The target is an ECF-subfamily RNA polymerase sigma-24 subunit from Pseudonocardiaceae.

Target sequence: MTPGDSDDHAAAFGEFYHRERTRLFRFAAVMSPHLDHESAVQEAFVRAWRNWPAIAPGARRAWLVKTIRNLLVDQARRVERPSEVTDEVVARSRILVQRQREAETWHELNSTLAAIARLPDRLRTALVLRFWDFDDGEIADVLGCGRDSVRRYVSEARAQVSATVGNSERRVRGSRRGKGTT

Starting minibinder sequence: KPEPMSPIEAVMFMLFLGPDLHKFFTKEEMIEALEEIKEDYAEEIGVSKEEIEEVIEEVEKVDWKEISKSPVFFKLVKIGFKVLKAYFGLPQ

None of these binders has been made or tested in a lab, so every structure and outcome is a computed prediction.

## Mutant 1: an acid becomes an amide

What does D20→Q do in a binder loop?

Result: The predicted effect is positive. Binder D20 forms a salt bridge with target R92, which glutamine only grazes. Elsewhere, binder P4 gains a backbone hydrogen bond to target R23, and binder F74 meets target T105. The contacts at the replaced position do not explain the gain. This mutant becomes the running best.

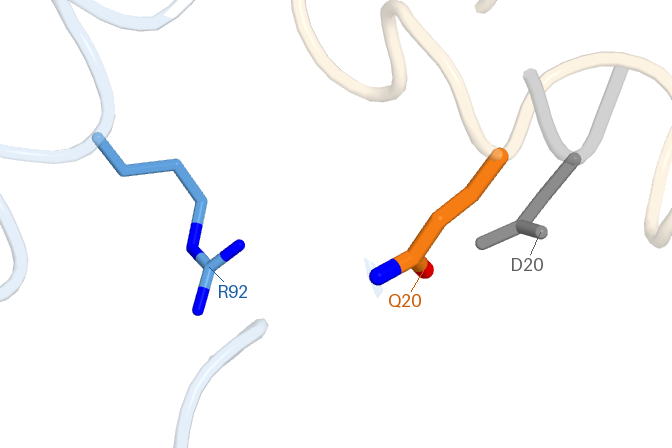
D20→Q beside target R92, with the old side chain gray, the new one orange and target residues blue. Only one of the repeated predictions is pictured each time, with dashes for its possible hydrogen bonds; the text counts only contacts that most of the models share.

## Mutant 2: two rings in helix 4

How does the binder respond to F74→K + F81→M?

Result: The pair is predicted to be strongly deleterious. In the running best, F74 rests against target E102, T105 and W106, and F81 against target E108, L109 and T112. The mutant cannot be placed reliably on the target. Losing aromatic packing is a plausible cause, though neither replacement can be singled out. Both are dropped.

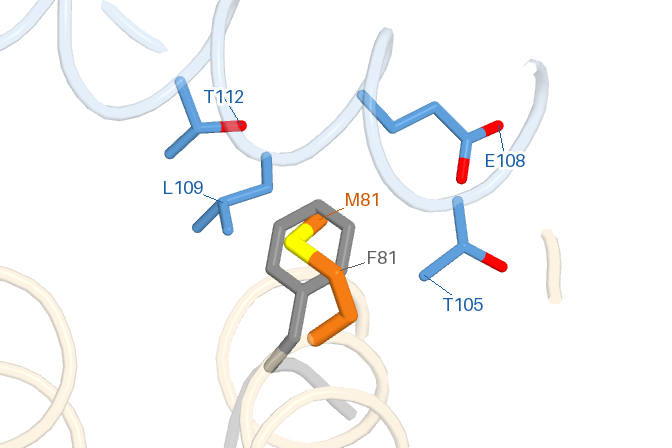
F81→M with target T105, E108, L109 and T112.

## Mutant 3: tyrosine to leucine

What follows from Y87→L in the binder's helix 4?

Result: It comes out behind in the prediction. Tyrosine lies against target L127, F131 and R158, with a backbone hydrogen bond to R158, whereas leucine just brushes that arginine. The binder shifts, its M12 and F13 reaching target W132 while its F88 leaves target I116 and its P4 loses the bond to target R23. The running best keeps Y87.

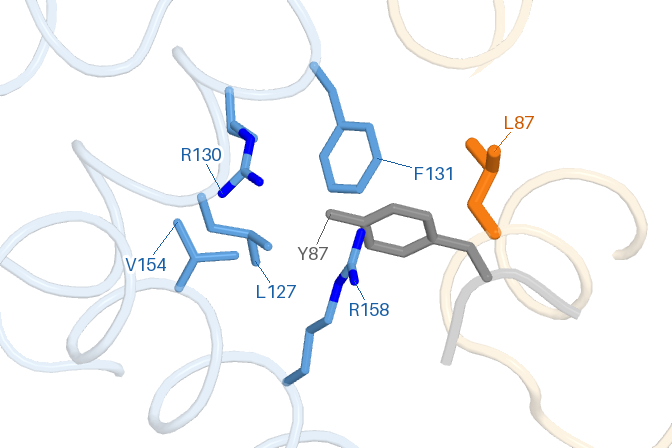
Y87→L with target L127, F131 and R158.

## Mutant 4: around an arginine

How does F25→H + E29→K, in a binder loop and helix 2, affect the design?

Result: The predicted effect is negative. Binder F25 leans on target R26, and binder E29 forms a salt bridge with it. Histidine hardly reaches R26, and lysine finds no lasting partner. A positive charge probably suits this arginine poorly, but the lost packing may matter too. Neither replacement is kept.

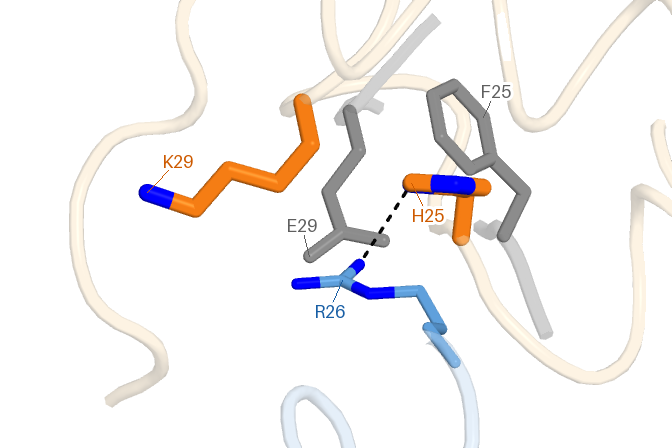
Binder F25→H + E29→K around target R26.

## Mutant 5: a larger ring

Does F13→W in the binder's helix 1 make a difference?

Result: It is predicted to be neutral. Tryptophan keeps phenylalanine's contacts with target R26 and V30 and adds target F27 and W132. Meanwhile, binder P4 loses its bond to target R23 and binder F88 leaves target F131, which may offset the extra packing. F13 stays in the running best.

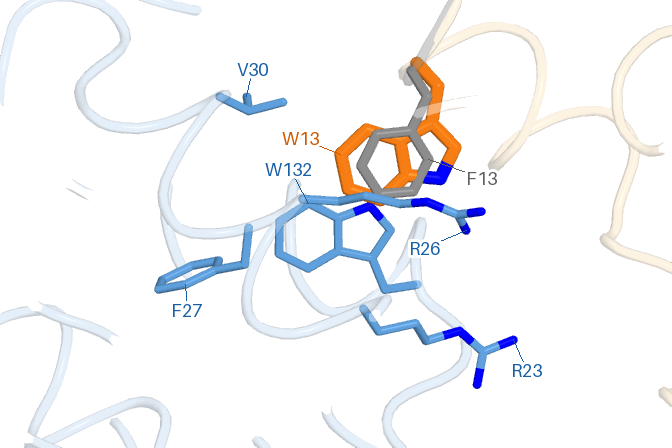
F13→W among target R26, F27, V30 and W132.

## Mutant 6: two new charges

What happens with F13→E + L84→K, in binder helices 1 and 4?

Result: This mutant comes out far behind in the prediction, with no dependable binding arrangement. Beforehand, binder F13 covers target R26 and V30, while binder L84 only skims target T112 and F131. Burying a charge near nonpolar groups costs favorable interactions with water, which could be the trouble at either site. The running best is unchanged.

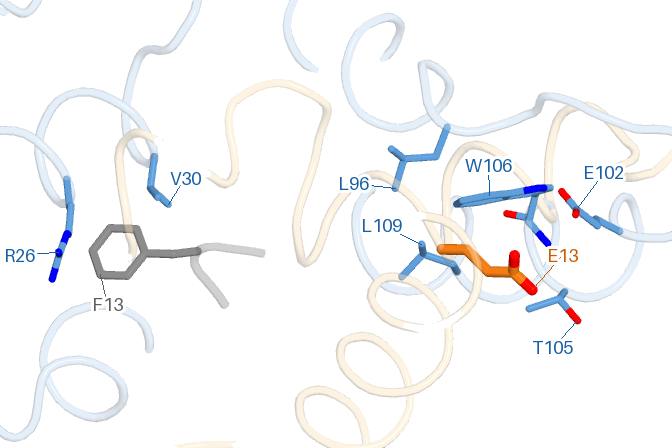
F13→E laid onto the earlier design's pose, with target R26 and V30 among the residues drawn.

## Mutant 7: a hydroxyl and a leucine

Where does F24→Y + F88→L, in a binder loop and helix 4, leave the design?

Result: The pair is predicted to be beneficial. Binder Y24 retains the backbone hydrogen bond to target R26 and adds a hydrogen bond to target H37, though packing on target F25 and A29 recedes. Binder L88 still touches target L127 and F131 but gives up I116, R158 and V161. Binder F73 also gains contact with target W106. The credit cannot be divided, and both replacements enter the running best.

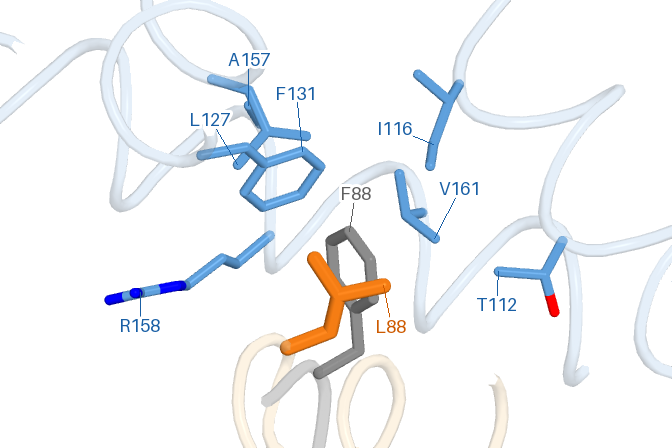
F88→L with target I116, L127, F131, R158 and V161.

## Mutant 8: rings with polar groups

What is the effect of F73→W + F81→Y in the binder's helix 4?

Result: The prediction is essentially unchanged. Either ring at position 73 touches target W106. Binder Y81 preserves the packing against target E108, L109 and T112 and adds hydrogen bonds to E108 and T112. Those bonds may simply replace ones otherwise made with water. The pair is not carried forward.

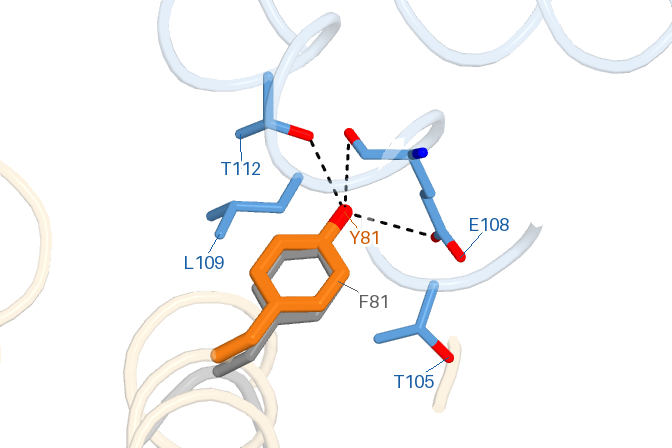
F81→Y beside target E108, L109 and T112.

## Mutant 9: histidine and phenylalanine

How does E9→H + Y24→F, in the binder's helix 1 and a loop, compare?

Result: It comes out about level in the prediction. Binder position 9 stays against target W132 and trades its salt bridge with target R23 for packing on target F131 and a hydrogen bond to that residue's backbone. Binder F24 loses the bond to target H37 but touches target A29. Both lost polar contacts appear replaceable, although opposing effects could cancel. The running best retains E9 and Y24.

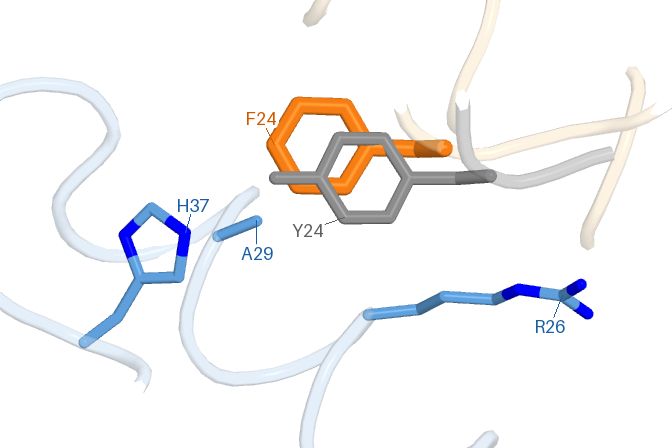
Y24→F with target R26, A29 and H37.

## Mutant 10: aspartate and methionine

What comes of E9→D + F74→M, in binder helices 1 and 4?

Result: The combination is predicted to be deleterious. The shorter acid hydrogen-bonds to target W132 but loses the salt bridge with target R23. Methionine keeps contact with target E102 and T105, yet both it and binder F73 lose target W106. Either site could account for the decline, and both replacements are set aside.

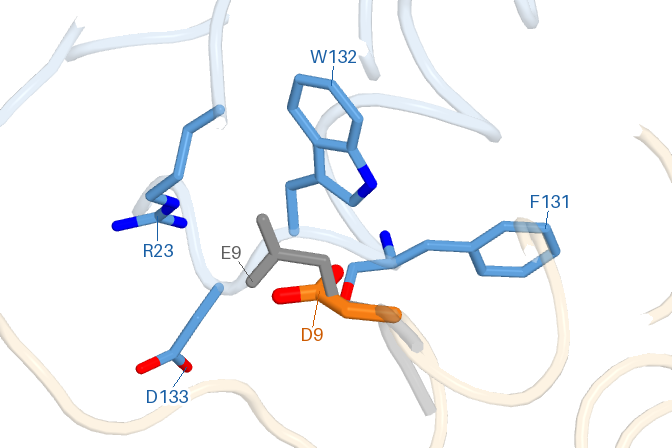
E9→D near target R23, F131, W132 and D133.

## Mutant 11: aromatic to aliphatic

How does the design fare with F13→I + Y87→L, in binder helices 1 and 4?

Result: The predicted effect is strongly positive. Binder I13 holds on to target R26 and V30 while releasing W132. Binder L87, like the tyrosine before it, touches target F131 and makes a backbone hydrogen bond to target R158. Elsewhere, binder E9 gains a salt bridge with target R26, binder L17 meets target P33, and binder L84 moves from target F131 to I116.

Smaller side chains may let the helices settle differently. However, Y87→L alone falls behind in mutant 3, so the gain seems to depend on I13, on the intervening Y24 and L88, or on their combination. This is the new running best.

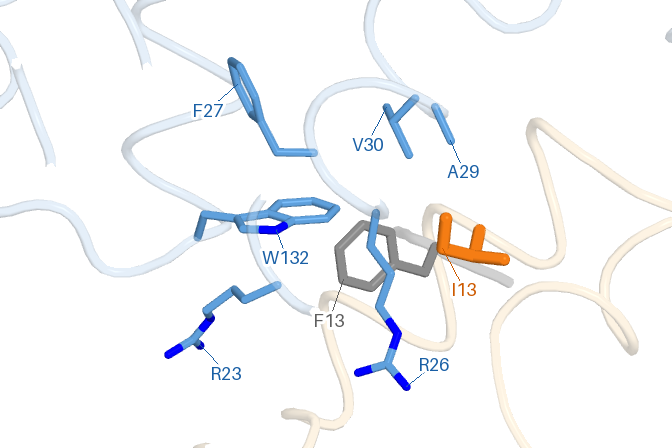
F13→I among target R26, V30 and W132.

## Mutant 12: an amide becomes an acid

What does the reversal Q20→D do in the binder's loop now?

Result: Its predicted effect is neutral. Glutamine only grazes target R92, and aspartate makes no persistent contact, so the starting salt bridge does not return. The advantage in mutant 1 apparently depends on the surrounding design. Q20 remains.

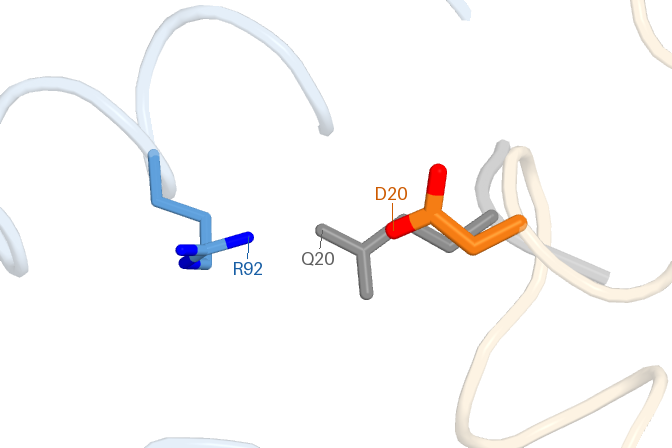
Q20→D beside target R92.

## Mutant 13: leucine to asparagine

Does L87→N in the binder's helix 4 change the picture?

Result: Mutant and running best come out roughly even in the prediction. Asparagine maintains the contact with target F131 and the backbone hydrogen bond to target R158, suggesting that neither requires leucine here. Binder I13 and F16 lose target V30 without evident cost. The running best keeps L87.

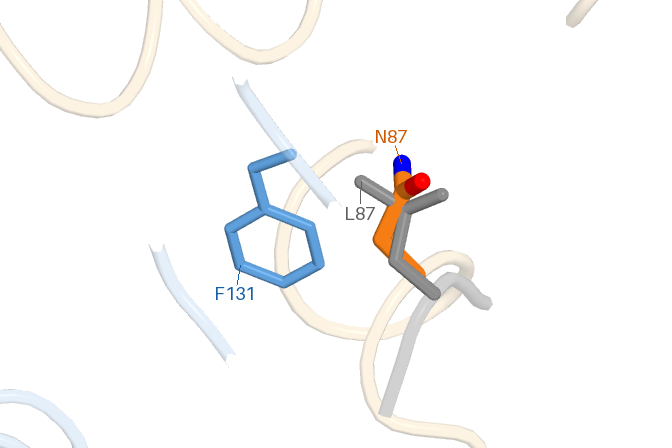
L87→N next to target F131.

## Mutant 14: lysine and isoleucine

What about F74→K + V77→I, both in the binder's helix 4?

Result: Together they are predicted to be neutral. Lysine loses target E102 and T105 but still lies against target W106, as does either residue at position 77. This casts suspicion on F81→M in mutant 2, though the different background and partner replacement prevent a firm conclusion. Neither replacement is adopted.

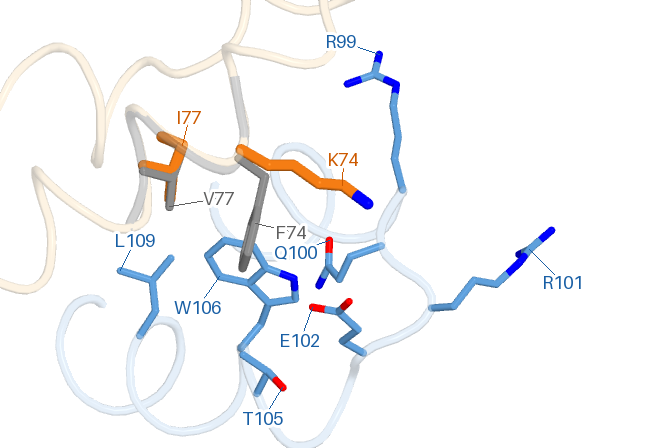
F74→K + V77→I with target E102, T105 and W106.

## Mutant 15: an isomer and a methyl group

What does I13→L + S68→T, in the binder's helix 1 and a loop, bring?

Result: Little changes in the prediction. Leucine covers target R26 and V30 as isoleucine does, and neither serine nor threonine at position 68 steadily touches the target. Binder E9 loses its salt bridge with target R26, so that bridge alone is unlikely to explain mutant 11. The running best stands.

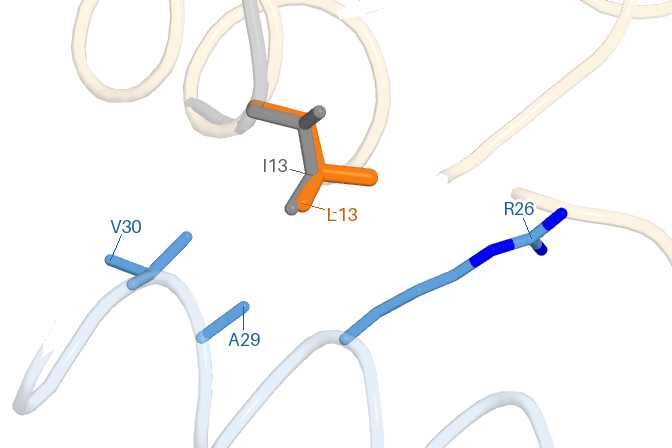
I13→L with target R26, A29 and V30.

## The overall best

Mutant 11 is the best design, far ahead of the start in the prediction and with a confidently modelled interface. It carries F13→I + D20→Q + F24→Y + Y87→L + F88→L.

Final sequence: KPEPMSPIEAVMIMLFLGPQLHKYFTKEEMIEALEEIKEDYAEEIGVSKEEIEEVIEEVEKVDWKEISKSPVFFKLVKIGFKVLKALLGLPQ

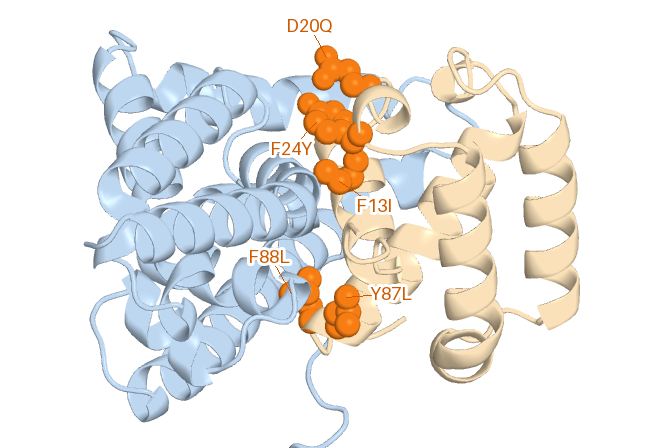
The final complex, with the target pale blue, the binder pale orange and side chains that differ from the start as orange spheres.

## What this target wants

The predictions favor a largely hydrophobic face built from binder helices 1 and 4. In helix 1, I8, M12, L15, F16 and L17 cover a target surface that includes V30, L109, L113 and F131, though none is varied here. Binder position 13 does well with isoleucine or leucine against target R26 and V30. In helix 4, the best design has phenylalanine at 81 against target L109 and T112, and leucines at 84, 87 and 88 against target I116, F131 and L127. In that setting, binder position 87 also accepts asparagine, and position 74 accepts lysine alongside I77, with contact to target W106 preserved.

Around this core, the predictions favor glutamates at binder positions 9 and 29, facing target R23 and R26, although histidine at 9 is tolerated alongside F24. Either tyrosine or phenylalanine at binder position 24 keeps the backbone hydrogen bond to target R26.

The changes to avoid are mostly seen in pairs: charges at binder positions 13 and 84, loss of both rings at 74 and 81, histidine at 25 with lysine at 29, and aspartate at 9 with methionine at 74. Larger rings and extra hydrogen bonds bring no automatic predicted gain, and a replacement such as Y87→L has to be judged together with the rest of the interface.